# Shaping a Helical Minibinder to a SiaC Family Protein

A surface that mixes hydrophobic side chains with charged ones poses a chemical problem: a binder must cover the oily parts while leaving each charge either a partner or access to water. The target here, a SiaC family regulatory phosphoprotein domain-containing protein from Cytophagales, presents such a surface across its helices and adjoining loops.

Target sequence: MQTLIIEPSAKSPKVNFDQQTGVLELFGKSIPENAHDLYMPLLQWLDEYVQMPAPNTVFLFKLSYFNSSSTEYILEIMKRLETMHGKGHRVEVKWFHDQDDEDMEQVGADFRMMLQLPIDMVVNEDDEDELPARW

Starting minibinder, 69 residues: SAQAERSYREATALIAIKVRLIRKQGGKPADFFDTAPEEYASMRARGVNVSFELFMEIARRVVREIENQ

Folding the sequences together gives this model.
């Protein structure tokens, strides 16, 4: 199936869902005015993907923030992954958060508590321009 | 029952997620109550079976706990 690629905007994340690699990525912020229009293509893609998934599926959750309406659709994504995992497919989630973002870390832990799905908490690397020594 | 315990845990986690997102955006945890009926309806539609009375009891406890963090 085609890779699902959606470019980011000021209010919507970058999406890269790749059936051949099994790497599913959300990156940026999710504060859409219409979460249904944003996420329904993702759910439709996933409903097809789960019929012939890659040998290993990794969901890279790299949102620094998401609004209440996005929460509903993120949960729907997670539940589809949970169902795959319950059927014996290899599935994991990597939940990325900044080291000082305790609320986002705890949100990830709450999803992990709610679901029977491996969710690994990963601290974002500091990717700011650190000038090397002038050697 | 196991099903009732799962629903209680799921309701608690979902409420906590929503309250933390409110605070992260600069709101107050108690602002959750402005939309609590809508949040309850959404939760019921997903099959999380708790009474509205229990939902509100959980919400009051969670809001208080997060306010104290």
């Amino acid at each position: 199936m085609q890779t699902l690629i959606i470019e980011p905007s000021a209010k919507s994340p970058k999406v890269n869902f790749d059936q051949q690699t099994g790497v599913l990525e959300l990156f940026g912020k999710s504060i859409p005015e219409n979460a249904h229009d944003l996420y329904m293509p993702l759910l439709q893609w996933l409903d097809e993907y789960v019929q012939m998934p890659a040998p290993n599926t990794v969901f890279l959750f790299k949102l620094s923030y998401f609004n209440s309406s996005s929460t509903e659709y993120i949960l729907e994504i997670m539940k589809r992954l949970e169902t795959m995992h319950g059927k014996g497919h290899r599935v994991e989630v990597k939940w990325f958060h900044d080291q000082d973002d305790e609320d986002m870390e705890q949100v990830g832990a709450d999803f992990r508590m709610m679901l029977q799905l491996p969710i690994d908490m990963v601290v974002n690397e500091d990717d700011e321009d650190e000038l090397p020594a002038r050697w | 029952s196991a099903q009732a315990e799962r629903s209680y845990r799921e309701a608690t986690a979902l409420i906590a997620i929503k309250v933390r997102l409110i605070r992260k955006q600069g709101g107050k945890p108690a602002d959750f109550f402005d939309t609590a009926p809508e949040e309850y309806a959404s939760m019921r539609a997903r099959g999380v079976n708790v009474s509205f009375e229990l939902f509100m009891e959980i919400a009051r406890r969670v809001v208080r706990e997060i306010e104290n963090q």

Every verdict on binding comes from assessing a predicted complex, so structures and outcomes alike are computed rather than measured. Each variant is made from, and compared with, the best design so far, called the working design.

## Helix 1 and the target's loops

The first variant swaps binder Lys24 to Arg and Ala45 to Glu. Lys24, on helix 1, forms a salt bridge with target Asp101 and lies against Tyr65 and Met104; Ala45, on helix 2, has no consistent partner. The pair is predicted to bind worse and is set aside. Arg24 keeps the bridge and reaches the target's Asp103 and Ser64 backbone, but leaves Met104. Glu45 finds no lasting contact, so suspicion falls on Arg24, though this variant cannot separate them.

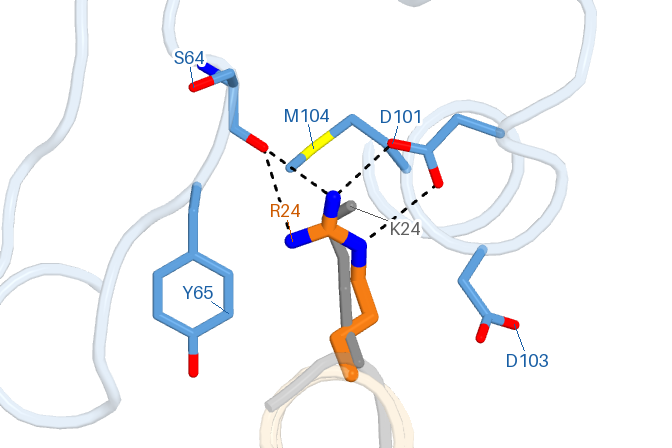
Lys24 to Arg, with the old side chain gray, the new one orange, and target Ser64, Tyr65, Asp101, Asp103 and Met104 blue. Each close-up shows one of several predicted models, with close polar atoms joined by dashes; the description keeps to bonds found in a majority of the models.

Next comes Ile17 to Gln, replacing a side chain that rests on target Val107, Asp110 and Phe111. Predicted binding is far worse, and Ile17 stays. The variant cannot be placed reliably, so its contacts are unknown. A polar amide probably pays dearly for shedding water in this largely hydrophobic spot.

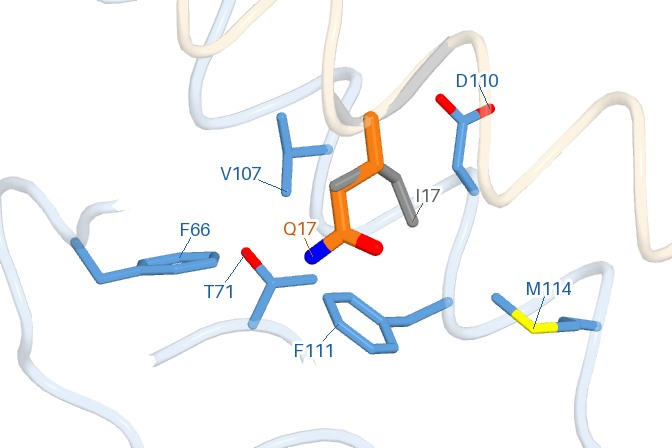
Ile17 to Gln, laid onto the earlier design's pose beside target Val107, Asp110 and Phe111.

Arg20 to Ala and Arg23 to Asn come together. Both arginines form salt bridges with target Asp103, and Arg20 also runs along the target's Gln106 and Val107. This variant is predicted to bind far worse and is dropped. The shorter replacements only graze the target, although binder Lys24 now meets Asp103. Losing the charge pairing together with Arg20's broad contact is the likely cost.

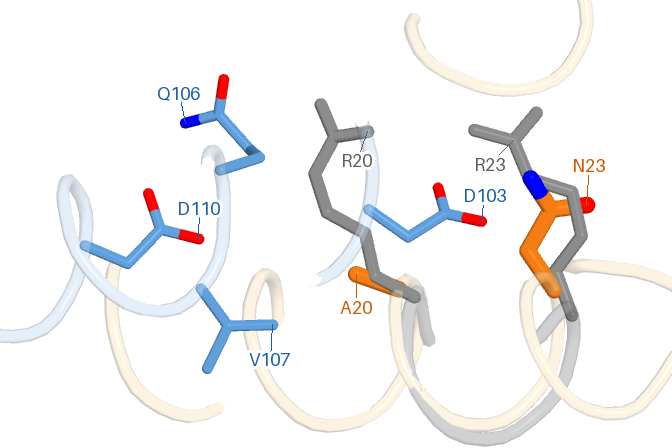
Arg20 to Ala and Arg23 to Asn, facing target Asp103, Gln106, Val107 and Asp110.

Swapping Lys24 to Tyr puts a ring where lysine meets target Tyr65, Asp101 and Met104. The prediction is worse binding, so lysine remains. Tyrosine touches the target's Tyr65 and hydrogen-bonds to its Ser64 backbone, but gives up Asp101 and Met104, plausibly because it lacks lysine's charge and flexibility. Binder Glu39 also loses its hydrogen bond to target Ser68.

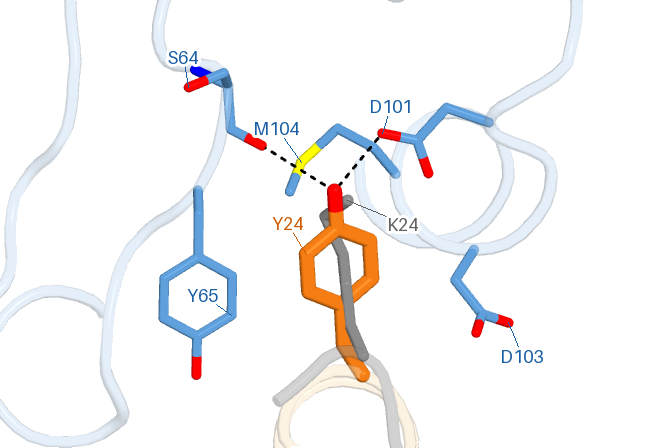
Lys24 to Tyr among target Ser64, Tyr65, Asp101 and Met104.

## Polar contacts on both helices

Gln25 to Tyr and Ser42 to His change residues that hydrogen-bond to target Tyr65 and Glu72, respectively. Together they are predicted to bind far worse, and neither is kept. No dependable arrangement of the complex emerges. The rings may crowd sites suited to smaller polar groups, but either swap could be responsible.

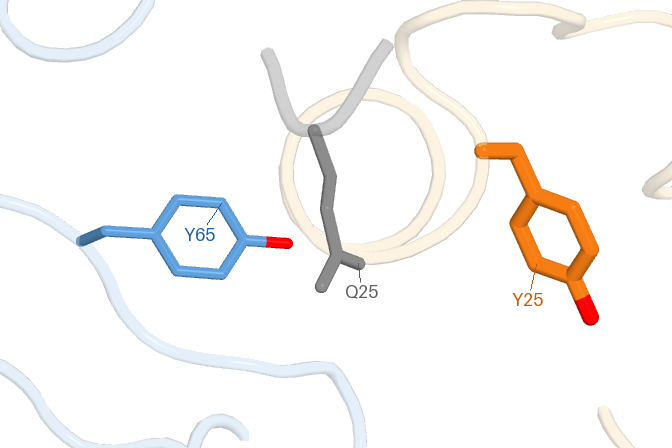
Gln25 to Tyr, laid onto the earlier design's pose next to target Tyr65.

Glu39 to His alters a helix 2 residue that hydrogen-bonds to target Ser68 while sitting near the similarly charged Glu72. Predicted binding is about the same, and the working design keeps glutamate. Histidine preserves the hydrogen bond, while binder Ile17 gains target Phe66 and binder Arg46 gains target Tyr73. The repulsion it removes apparently costs little.

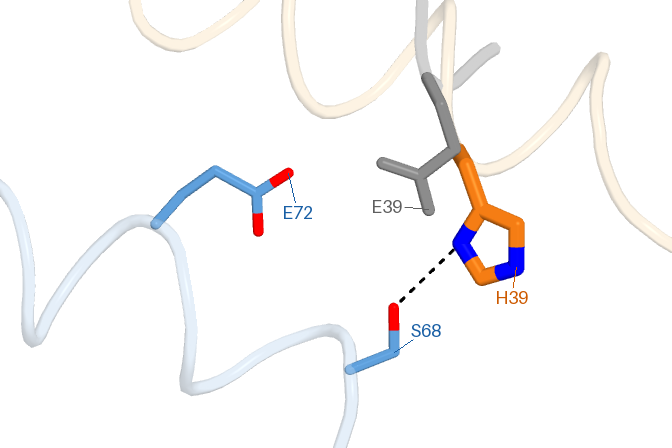
Glu39 to His beside target Ser68 and Glu72.

Arg23 to Ile replaces one of the salt-bridge partners of target Asp103. The variant is predicted to bind better and becomes the working design. Ile23 hardly reaches Asp103, but binder Ile17 now meets target Phe66 and Thr71, and binder Arg46 meets target Tyr73. The helix may seat more snugly, with Arg20 still available to answer the acid. This suggests that the earlier double swap suffered mainly from losing Arg20, although Asn23 is never tested alone.

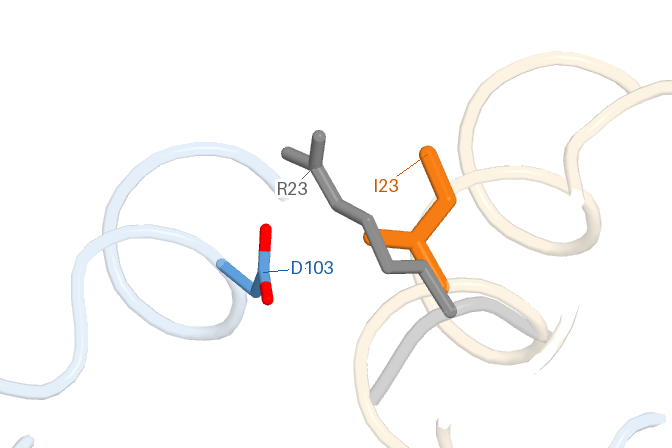
Arg23 to Ile near target Asp103.

## Along the target's helices and loops

Ala13 to Gly removes a methyl group that leans on target Met114. Binding is predicted to be better, so Gly13 joins Ile23 in the working design. Glycine only brushes Met114 and usually destabilizes helices; the contacts do not explain the gain.

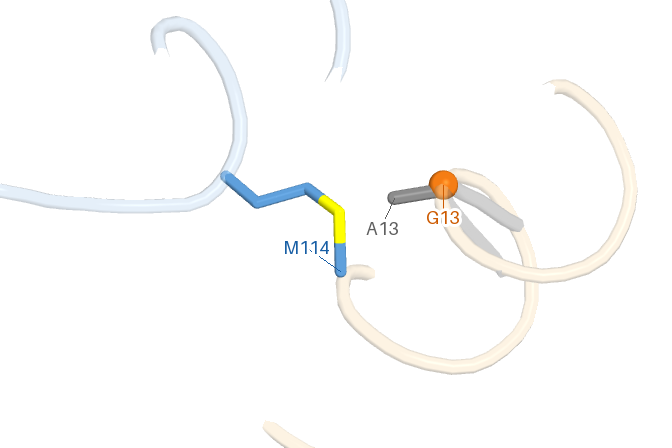
Ala13 to Gly opposite target Met114.

On helix 2, Met43 to Leu changes a residue that makes a backbone hydrogen bond with target Glu72. The result is predicted to bind far worse, and methionine is retained. Leu43 has no persistent target contact. Binder Glu10 also loses close packing with target Lys79, as does binder Leu14 with target Thr71 and Glu72. The branched side chain may shift how the binder's helices fit together.

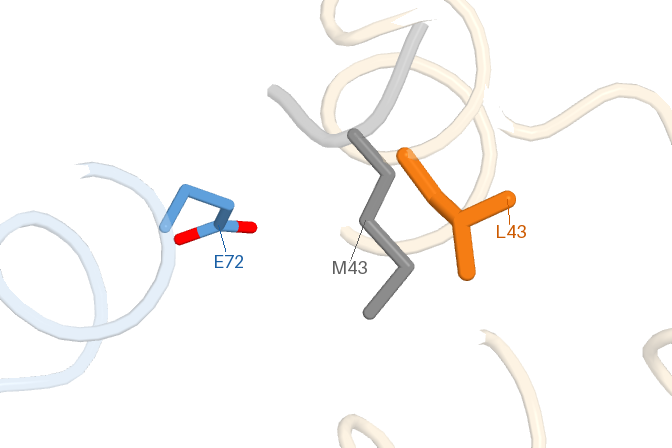
Met43 to Leu beside target Glu72.

Lys24 to Arg now appears alone. In this working design, lysine bridges to target Asp101 and touches Tyr65, Asp103 and Met104. The arginine variant is predicted to bind worse and is discarded. It keeps both target aspartates and bonds to the Ser64 backbone, but loses Tyr65 and Met104, while binder Lys18 leaves target Thr71. Every replacement tried here forfeits Met104, suggesting that lysine's fit matters beyond its charge.

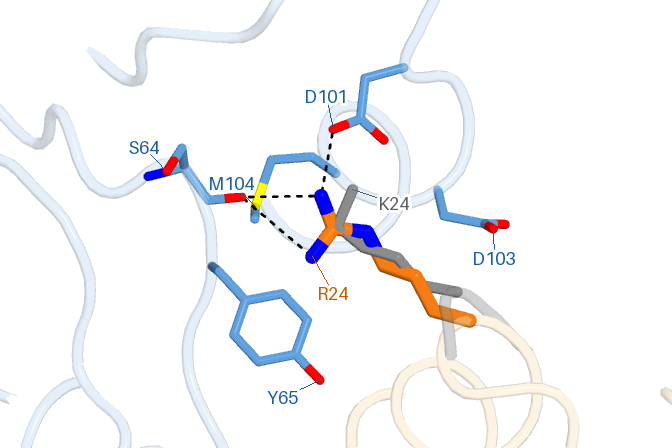
Lys24 to Arg with target Ser64, Tyr65, Asp101, Asp103 and Met104.

Leu21 to His changes the residue lying against the target's aromatic loop pair, Tyr65 and Phe66. Far worse binding is predicted, and leucine stays. His21 hydrogen-bonds to the target's Thr71 and Phe66 backbone and touches Asn67 and Ser68, but leaves Tyr65. Binder Leu14 and Ile17 lose contacts too, although Arg20 gains a bridge to target Asp110. The new polar bonds probably fail to repay the lost hydrophobic packing.

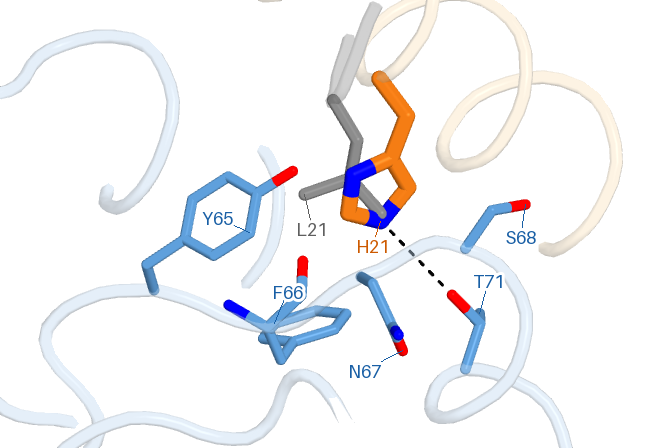
Leu21 to His among target Tyr65, Phe66, Asn67, Ser68 and Thr71.

Ile17 to Met revisits a position now surrounded by target Phe66, Thr71, Val107, Asp110 and Phe111. This variant is predicted to bind worse and is not adopted. Methionine retains all those neighbors except Phe66, and binder Arg20 loses close packing with target Asp103. Hydrophobicity alone seems insufficient; a compact, branched shape may fit better.

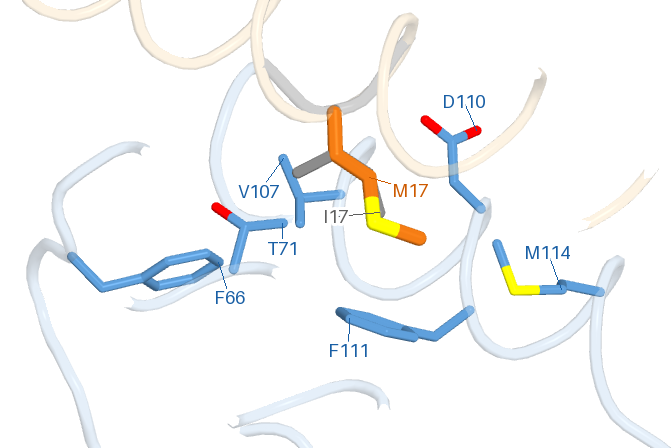
Ile17 to Met among target Phe66, Thr71, Val107, Asp110 and Phe111.

Another variant combines Glu10 to Asp with Leu14 to Phe. Glu10 bridges to target Lys79 and touches Leu75 and Met114, while Leu14 meets target Thr71, Glu72 and Leu75. Predicted binding is far worse, so both swaps are dropped. Asp10 keeps the bridge and Met114, Phe14 retains only Glu72, and neither reaches Leu75. Uncovering that target leucine is a plausible cause, though the blame cannot be divided.

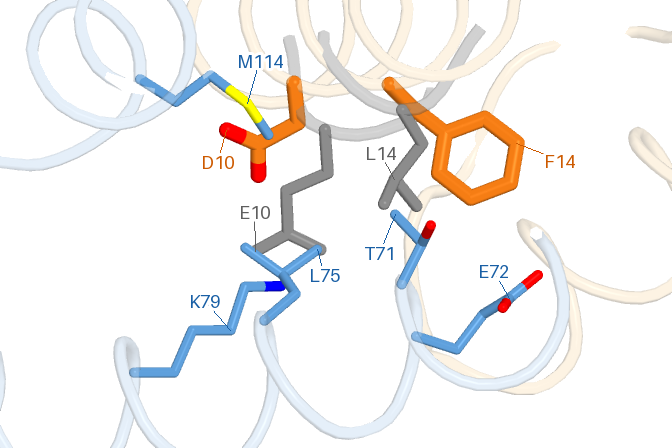
Leu14 to Phe and Glu10 to Asp, with target Thr71, Glu72, Leu75, Lys79 and Met114.

## Around target Tyr73 and Asp110

Arg46 to Lys changes the helix 2 residue lying across target Glu72 and Tyr73. With lysine, the design is predicted to bind worse, and the swap is rejected. Both neighbors remain, so the contacts offer no clear explanation. Arginine's flat guanidinium group may cover this surface better than a slender lysine.

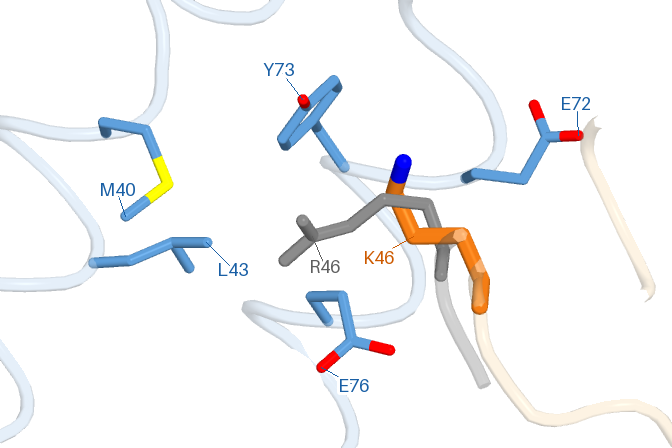
Arg46 to Lys near target Glu72, Tyr73 and Glu76.

Ala16 to Lys lengthens a side chain that just skims target Asp110. Predicted binding is essentially unchanged, and alanine stays. Lysine makes equally faint contact and no salt bridge, probably because its charged tip remains in water.

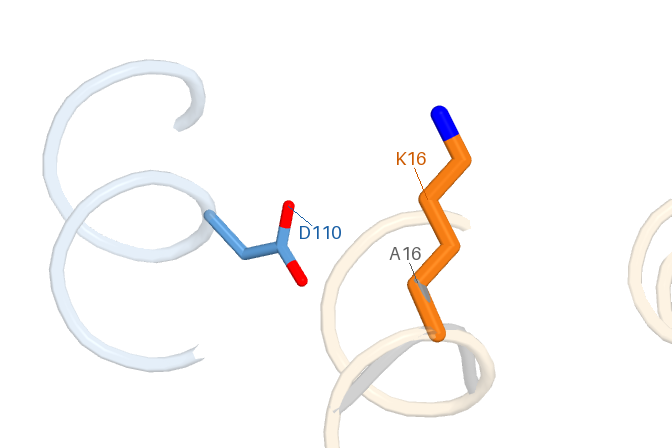
Ala16 to Lys beside target Asp110.

Ile17 to Val is paired with Arg46 to Phe. Ile17 sits among target Phe66, Thr71, Val107, Asp110 and Phe111, and Arg46 covers target Glu72 and Tyr73. The combination is predicted to bind better, and both swaps are carried forward. Val17 keeps all of isoleucine's neighbors, while Phe46 keeps arginine's and adds target Glu76, although binder Glu10 and Leu14 lose some packing. A branched residue at 17 and a broad, flat one at 46 fit the earlier results, but neither swap can be credited alone.

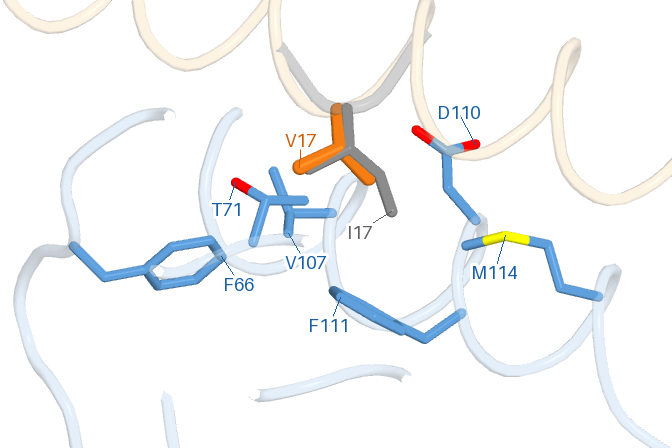
Ile17 to Val among target Phe66, Thr71, Val107, Asp110 and Phe111.

## The interface as a whole

The best design of the series carries Gly13, Val17, Ile23 and Phe46. Its interface is modelled with confidence, and it is predicted to bind far better than the start.

Final sequence: SAQAERSYREATGLIAVKVRLIIKQGGKPADFFDTAPEEYASMRAFGVNVSFELFMEIARRVVREIENQ

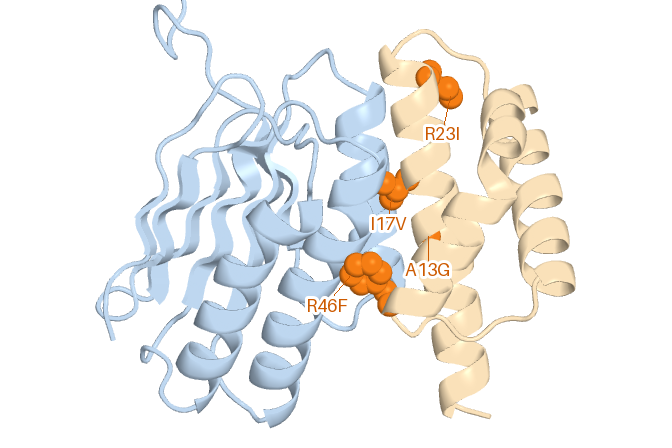
The final complex, with the target pale blue, the binder pale orange, and side chains that differ from the start as orange spheres.

The predictions favor an aliphatic stripe along binder helix 1: Leu14 against target Leu75 and Met114, valine or isoleucine at 17 against target Phe66, Val107 and Phe111, and Leu21 against target Tyr65 and Phe66. Charged binder residues flank this stripe, with Glu10, Lys18, Arg20 and Lys24 pairing with target Lys79, Glu72, Asp103 and Asp101, respectively. Position 23 needs no charge, and position 13 needs no side chain. On helix 2, the predictions favor Met43 and a broad, flat side chain at 46.

They disfavor polar residues at binder positions 17 and 21, methionine at 17, and stripping both arginines from target Asp103. The paired swaps at 10 and 14, and the paired rings at 25 and 42, are also best avoided. Even conservative swaps at 24, 43 and 46 can weaken predicted binding, so this target appears to select for side-chain shape as well as charge and polarity.